Antibody substitutions against a lysyl-tRNA synthetase

Target, lysyl-tRNA synthetase from the Microgenomates group (possibly one domain): MASRLEEILKEREKKIETLKLMGIDLYPARSEKEAENREVVENFGKYEGKEMTLAGRIMAWREHGKLIFGQIQDQSGRIQLFIRADEMGSTDKEKQTIGFKDLELLDIGDFIQATGLVVKTRTGEVSLQVKEIKIPTRMKPSASGIWIS

Starting Fv, with heavy (H:) and light (L:) chains each numbered sequentially and prefixed to distinguish them from the target: VH: QVQLQQSGPGLVKPSQTLSLTCGISGDSISSTDYYWNWLRQSPSRGLEWLGRTQYRSSWRNDYAVSMKSRITINPDTSRNQFSLQLNSVTPEDTAVYYCAREGGGSGSGPVFAFGVWGRGTLVTVSS VL: QSVLTQPPSASGTPGQRVTISCSGSSSINSNYYVNWYQQVPGKPPKLLIYYNDDRPSGVSDRFSGSKSGTSASLAISGLQSEDEADYYCEAFNVFAPYDVFGGGTKLTVL

Backbone model:
Amino acid sequence: MASRLEEILKEREKKIETLKLMGIDLYPARSEKEAENREVVENFGKYEGKEMTLAGRIMAWREHGKLIFGQIQDQSGRIQLFIRADEMGSTDKEKQTIGFKDLELLDIGDFIQATGLVVKTRTGEVSLQVKEIKIPTRMKPSASGIWIS
Amino acid sequence: QVQLQQSGPGLVKPSQTLSLTCGISGDSISSTDYYWNWLRQSPSRGLEWLGRTQYRSSWRNDYAVSMKSRITINPDTSRNQFSLQLNSVTPEDTAVYYCAREGGGSGSGPVFAFGVWGRGTLVTVSS
Amino acid sequence: QSVLTQPPSASGTPGQRVTISCSGSSSINSNYYVNWYQQVPGKPPKLLIYYNDDRPSGVSDRFSGSKSGTSASLAISGLQSEDEADYYCEAFNVFAPYDVFGGGTKLTVL
């Protein structure tokens, strides 16, 4: 029996495939991203300690109090997001950045852009320690002619 | 529902090897959500973390600096258990030894905390 | 590894508020988080507070934690006789595998 979350993920995957067939750029932050996720994970020594902007769809999101462990996936693969309440600011509507307390508004399948330091967590997992999260805003015509923000 | 079942001898002679086992029920030792730890407690030294084993594509072990030359932690996936071996023991190694699960899966508590503990095994090192 | 210092004992009367300190060396920086454990005699430790001030489900809201700089504190309000136990702080660095425990504080309820 599929869980409620699995049903939501299936609905979002259907929407993603529909948008792809319509020619919508499902990874709009790739123009702002600095590397593919797999490149960072497989070449940690090159990127260690650098501030990087990466992007992808949320594939996992685990909240453990003031620590959140997420995963985002781009065309190349996944990278872990390591999110510490102490390292993030409040939501800023002018910058379009989402603060720690408002991260609960994100769902599996959402496309996000994350900026932070490339690190290994205590378990050795290559991760981005997140400073900022944005939902990319991009003015593109949809198949219906409605601008997507 | 996760339980940790400790076993092993309670008396070890000086210079010998202390050997303990922690069996896991309700979880898989190879789950990537969890890290499997040994700790000990004595009246003079309190709680001490000894080491950890975890599975991510391969097994990784981390040991306390003070124990690194004497300690081995071995996972055993076929028996769903992990062991502690501490070589060349002295009476200062007398303690209650605990195994503990660190980590958290779906709907669980904190990731970097010891949330589930075994009942403890008193090991006395004496001639 | 860093040393964590706790007072060896603390006491209070029922209904009072008691705090237990956990002081680290200057090496305890913002990458360190503090967990607290309660240990009733004869039993294993039980997680009480994690990540400085978060509380697991099933733990009374009479227990609270805080961390400021290199020091952390556990507060117990509305002290009850079953709170008589040993209390340990633990610190970990989110980028390193090691754990350090304080020496423990024996809480007596008078």

All structures and changes in binding described here were computed, not measured.

Round 1. H:G105N, H:F112L and L:F95W scored far below the parent, the starting design. H:Gly105 had only grazed His64, but H:Phe112 had packed against Leu67, Phe69 and Arg122, and L:Phe95 against Phe82, Val119 and Gln129. Resizing both aromatics may have spoiled their fit, although no reliable pose emerged to show it.

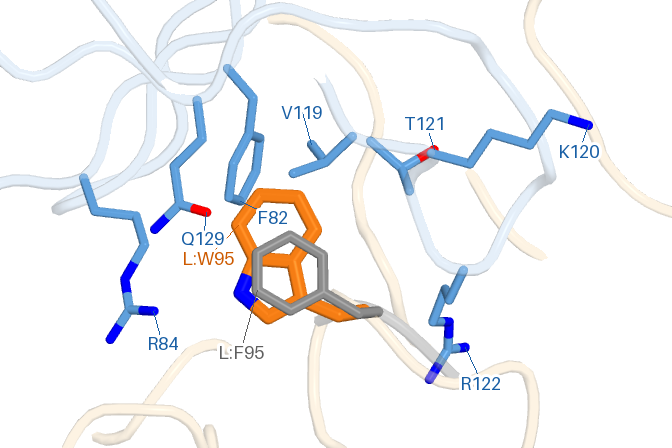
L:F95W near Phe82, Val119 and Gln129, with the old side chain gray, the new one orange and target residues blue. Here and below, any dashes link polar atoms that lie close in one sampled model; the discussion ignores those that don't recur across predictions.

Round 2. With H:R56E, H:G105Y and L:N93S, the predicted effect was strongly negative. H:Arg56 had formed a salt bridge with Glu125, which a glutamate could instead repel. H:Gly105 and L:Asn93 had made only marginal contact. The variant could not be placed with confidence, so repulsion remained a guess.

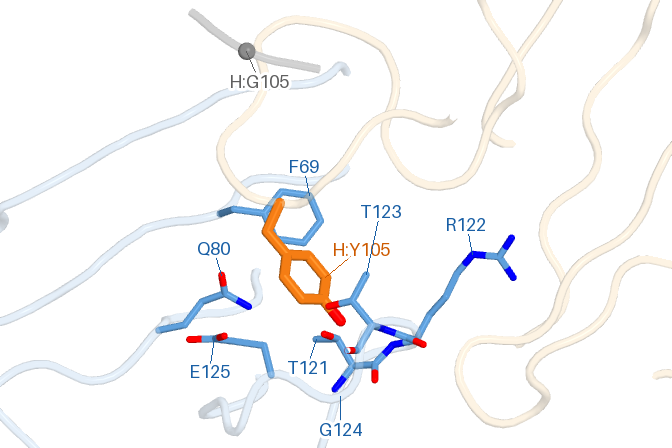
H:G105Y overlaid on the parent's pose, near Phe69, Gln80 and Thr121.

Round 3. H:P110H with L:N93Q was predicted to bind much worse. The original residues had merely brushed His64 and Arg122, respectively, and the new pose was uncertain, so contacts did not explain the result. Removing proline may have loosened CDR-H3.

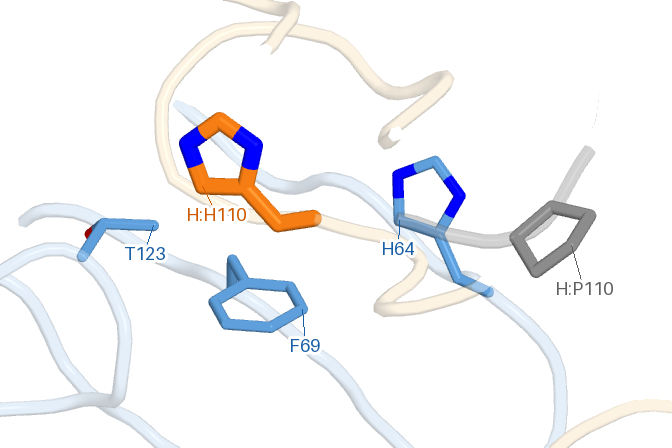
H:P110H overlaid on the parent's pose, near His64, Phe69 and Thr123.

Round 4. The modelled interface deteriorated sharply with H:E102D, L:A96S and L:D99F, leaving no dependable pose. H:Glu102 and L:Asp99 had both formed salt bridges with Arg122, which L:Ala96 only skimmed. Shortening one acid and removing the other plausibly left that positive charge poorly matched.

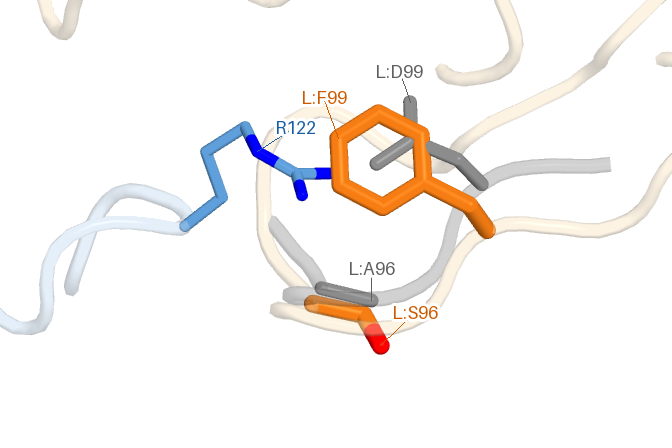
L:D99F and L:A96S beside Arg122.

Round 5. H:G109A and L:F95I also scored far below the parent, without a trustworthy pose. The backbone of H:Gly109 had hydrogen-bonded to His64, perhaps in a conformation that suited glycine. Branched isoleucine, meanwhile, might not have reproduced the flat packing of L:Phe95 against Phe82.

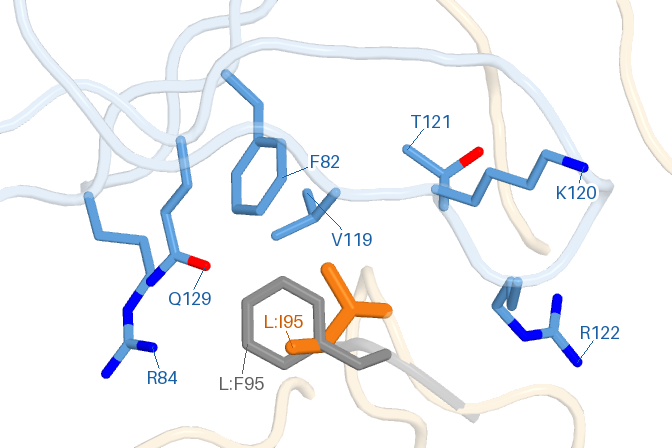
L:F95I near Phe82, Val119 and Gln129.

Round 6. For H:G104Q and L:V94Q, predicted binding was much worse and the pose unresolved. H:Gly104 had hardly reached Arg62 and His64, whereas L:Val94 had packed against Phe82 and Arg84 and shared a backbone hydrogen bond with Arg122. A long, polar glutamine may have suited that compact site poorly.

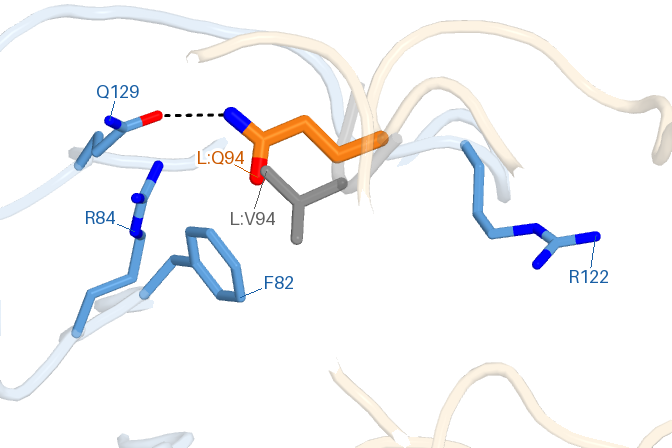
L:V94Q near Phe82, Arg84 and Arg122.

Round 7. H:F112D and L:D54M scored above the parent and were carried forward. H:Asp112 gave up phenylalanine's packing on Leu67 and Phe69, but stayed against Arg122 and added a salt bridge to it. L:Met54 exchanged a salt bridge with Lys66 for packing on His64 and Gly65. L:Tyr50 gained a hydrogen bond to His64, while salt bridges from H:Asp33 to Arg62 and L:Asp53 to Lys66 disappeared. Charge pairing may have mattered more at Arg122 than at those sites.

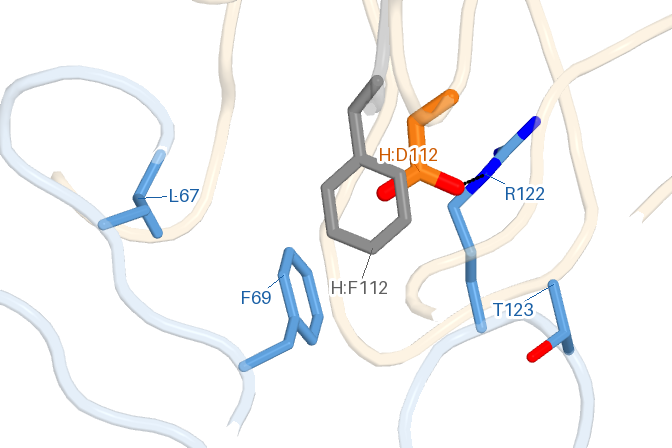
H:F112D near Leu67, Phe69 and Arg122.

Round 8. The predicted effect of H:R60E, H:G104T and L:A96S was positive, and all three joined the parent. H:Thr104 packed on Thr123, where glycine had made no stable contact. H:Glu60 lost arginine's hydrogen bond to the Thr123 backbone, and L:Ser96 kept alanine's backbone bond to Arg122. H:Tyr35, H:Arg52 and H:Arg56 gained hydrogen bonds to the backbone of this target loop, perhaps outweighing lost contacts with His64.

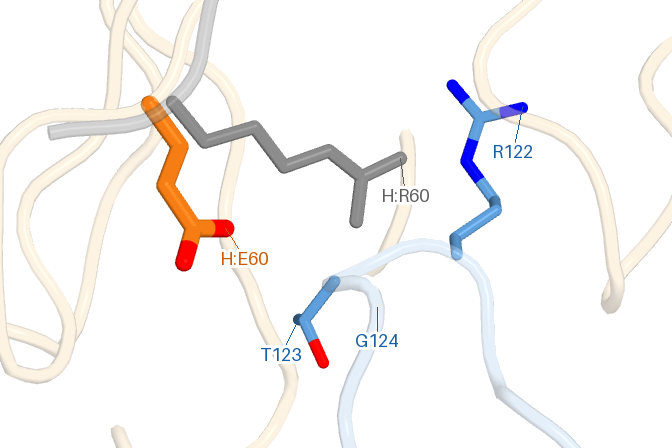
H:R60E near Arg122, Thr123 and Gly124.

Round 9. H:D112F with L:D99N was predicted to bind worse than the new parent. The restored phenylalanine packed on Phe69, Phe82 and Arg122, while L:Asn99 scarcely reached Arg122. Both positions lost their salt bridges to that arginine, and the extra hydrophobic contact apparently did not compensate.

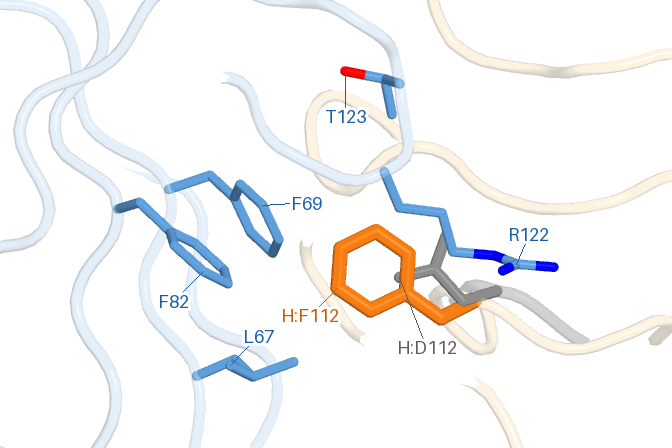
H:D112F near Phe69, Phe82 and Arg122.

Round 10. H:Y35A and H:G105D improved the modelled interface and were kept. H:Ala35 gave up tyrosine's packing on Arg122 and Thr123 and its hydrogen bond to the Thr123 backbone. H:Gly105 had offered a backbone bond to His64; H:Asp105 instead bonded to Arg62 through its backbone, packed on Phe69 and Gln80, and hydrogen-bonded to Gln80 and Thr121. A short carboxylate seemed to suit these polar strand residues, though neither substitution was tested alone.

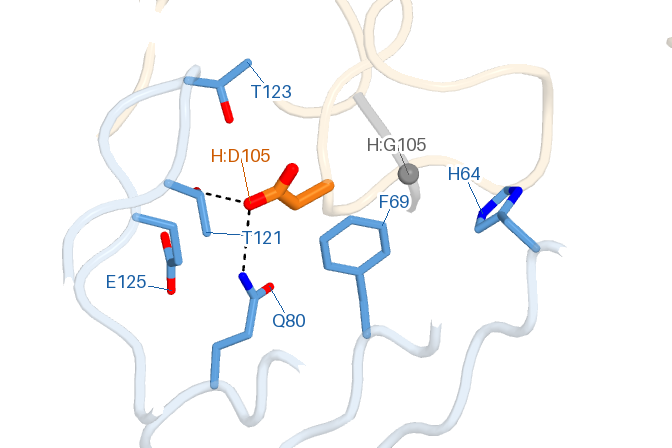
H:G105D near Phe69, Gln80 and Thr121.

Round 11. H:R56L, L:Y50H and L:P97N together had a large negative predicted effect, and no credible pose was found. H:Arg56 had packed along Gly124 and Glu125 and formed a salt bridge with the latter, which leucine could not do. The framework residue L:Tyr50 had packed against and hydrogen-bonded to His64, possibly beyond a histidine's reach. L:Pro97 had only grazed Arg122.

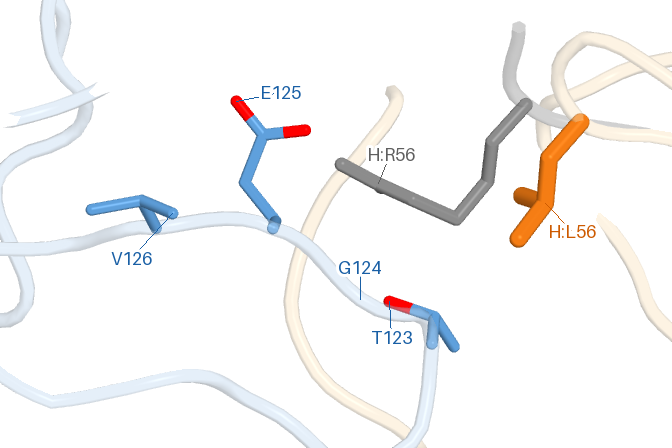
H:R56L near Gly124 and Glu125.

Round 12. L:Y33R and L:D99G scored below the parent. L:Tyr33 had packed on Leu67 and hydrogen-bonded to Arg84; in a shifted pose, arginine met Phe82 and Gln129 instead. Both L:Gly99 and H:Asp112 lacked the parent's salt bridges to Arg122, and H:Asp105 lost its bonds to Gln80 and Thr121. The damage thus seemed to spread beyond the substituted sites.

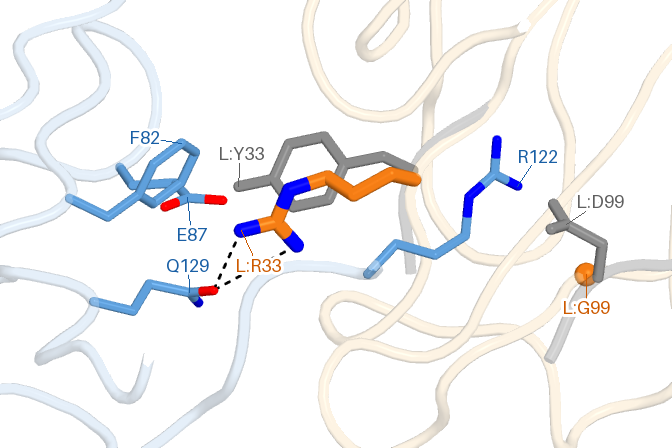
L:Y33R and L:D99G near Phe82, Arg122 and Gln129, with the parent overlaid on the new pose.

Round 13. Combining H:D112F with L:F92W made predicted binding much worse. H:Phe112 packed on Phe69 and Thr121 through Thr123 and made a backbone bond to Arg122, but the salt bridge was gone. L:Trp92 packed on Arg122 as phenylalanine had. L:Tyr33 lost Leu67 and L:Tyr50 its bond to His64, suggesting that the added bulk disturbed other contacts.

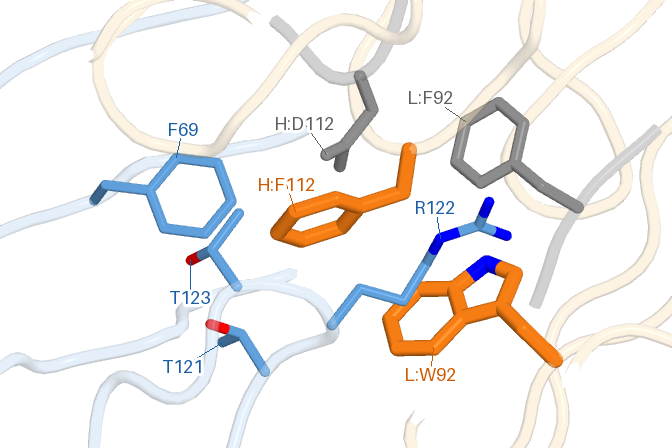
H:D112F and L:F92W near Phe69, Arg122 and Thr123.

Round 14. H:R52L and H:R56L scored far below the parent, with no convincing pose. H:Arg52 had sat near the like-charged Arg122, so removing it might have eased repulsion. Any such benefit was apparently outweighed, perhaps because H:Leu56 could not pair with Glu125.

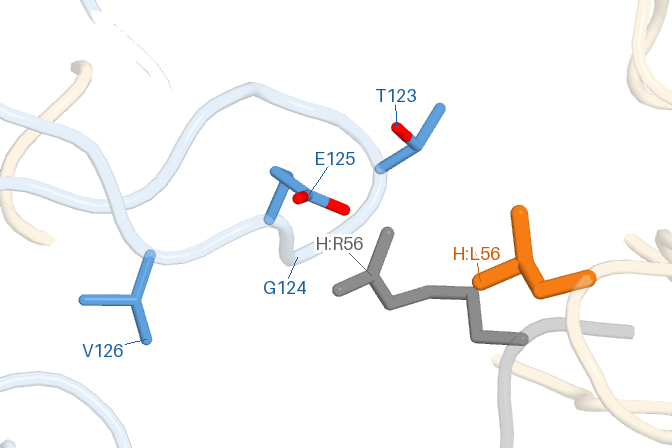
H:R56L beside Thr123, Gly124 and Glu125.

Round 15. Under H:D105G, H:D112F and L:V94F, the modelled interface deteriorated greatly. H:Gly105 returned to its backbone bond with His64, abandoning Gln80 and Thr121. H:Phe112 and L:Phe94 both packed on Phe82 and Thr121, but the salt bridge from position H:112 and the backbone bond from L:94 to Arg122 vanished, as did the pairing of H:Arg56 with Glu125. Aromatic packing again seemed a poor exchange for specific polar contacts.

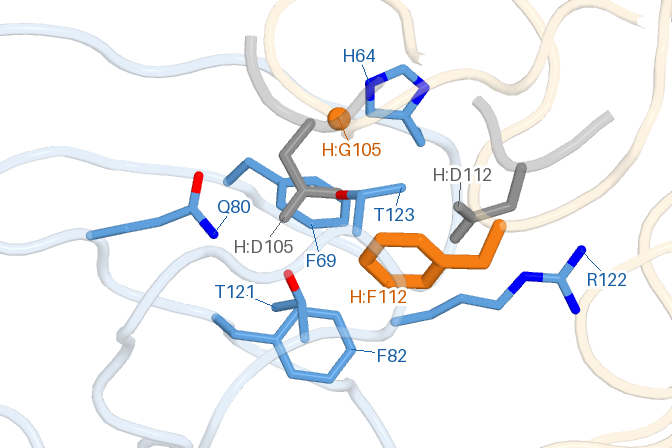
H:D105G and H:D112F near Phe69, Gln80, Thr121 and Arg122.

Round 16. The predicted effect of H:S106G, H:D112Y and L:M54D was negative. H:Gly106 made a backbone bond to Arg62, which serine had hardly touched, while H:Asp105 lost its own. H:Tyr112 packed on Phe69, Arg122 and Thr123 without a salt bridge, and L:Asp54 lost methionine's packing on His64 and Gly65. Either of these last two losses could have contributed.

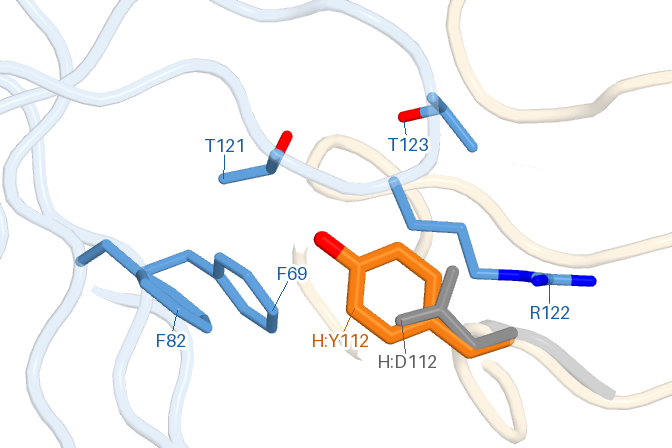
H:D112Y near Phe69, Arg122 and Thr123.

Round 17. H:T104V, H:D105E and H:S106I were predicted to bind far worse. H:Val104 lost the packing on Thr123, H:Glu105 held none of aspartate's contacts, and H:Ile106 only brushed His64. H:Asp112 also lost its salt bridge. Although glutamate preserved the charge at H:105, this stretch of CDR-H3 appeared sensitive to side-chain length and shape.

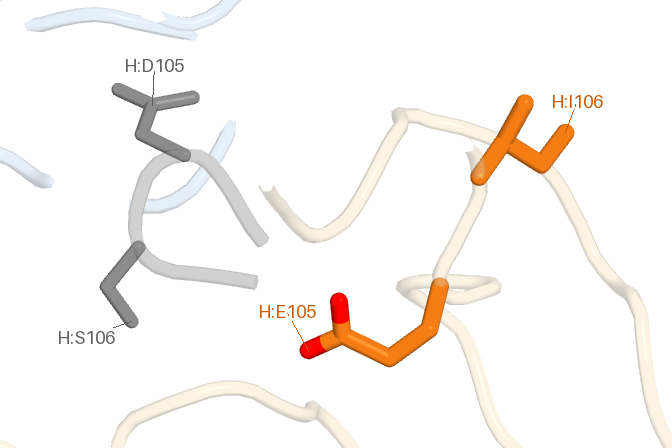
H:D105E and H:S106I with the parent overlaid on the new pose, and no target residue near enough to draw.

The best design came from round 10 and scored far above the start, with a confidently modelled interface. It carried H:Y35A, H:R60E, H:G104T, H:G105D, H:F112D, L:D54M and L:A96S.

Final sequence: VH: QVQLQQSGPGLVKPSQTLSLTCGISGDSISSTDYAWNWLRQSPSRGLEWLGRTQYRSSWENDYAVSMKSRITINPDTSRNQFSLQLNSVTPEDTAVYYCAREGTDSGSGPVDAFGVWGRGTLVTVSS VL: QSVLTQPPSASGTPGQRVTISCSGSSSINSNYYVNWYQQVPGKPPKLLIYYNDMRPSGVSDRFSGSKSGTSASLAISGLQSEDEADYYCEAFNVFSPYDVFGGGTKLTVL

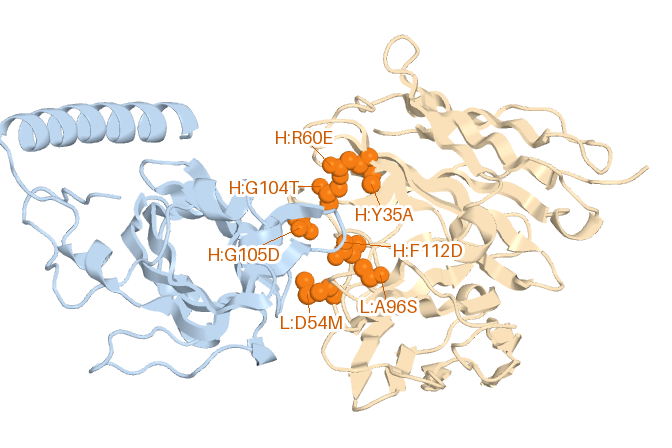
The final complex, with the target pale blue, the binder pale orange and substituted side chains as orange spheres.

The predictions favored a binder built around the target's Arg122. H:Glu102, H:Asp112 and L:Asp99 supplied negative charge, L:Phe92 supplied packing, and the backbones of L:Val94, L:Ser96 and L:Tyr98 supplied hydrogen bonds. Nearby, the preferred partners were small or polar residues for Thr123 (H:Thr104 and H:Gln54), a positive H:Arg56 for Glu125, and a short acid, H:Asp105, for Gln80 and Thr121.

Hydrophobic and aromatic side chains were favored on the strands: L:Val94 and L:Phe95 against Phe82, and H:Val111, L:Tyr33, L:Tyr50, L:Tyr51 and L:Met54 across His64, Leu67 and Phe69. Arg84 took hydrogen bonds from CDR-L1.

The predictions argued against removing acids around Arg122, putting an aromatic back at H:112, losing the positive charge at H:56, or reshaping L:Val94, L:Phe95 or H:Asp105. Because every round combined substitutions, these preferences were inferred from recurring patterns and contacts, and none was established for a single position.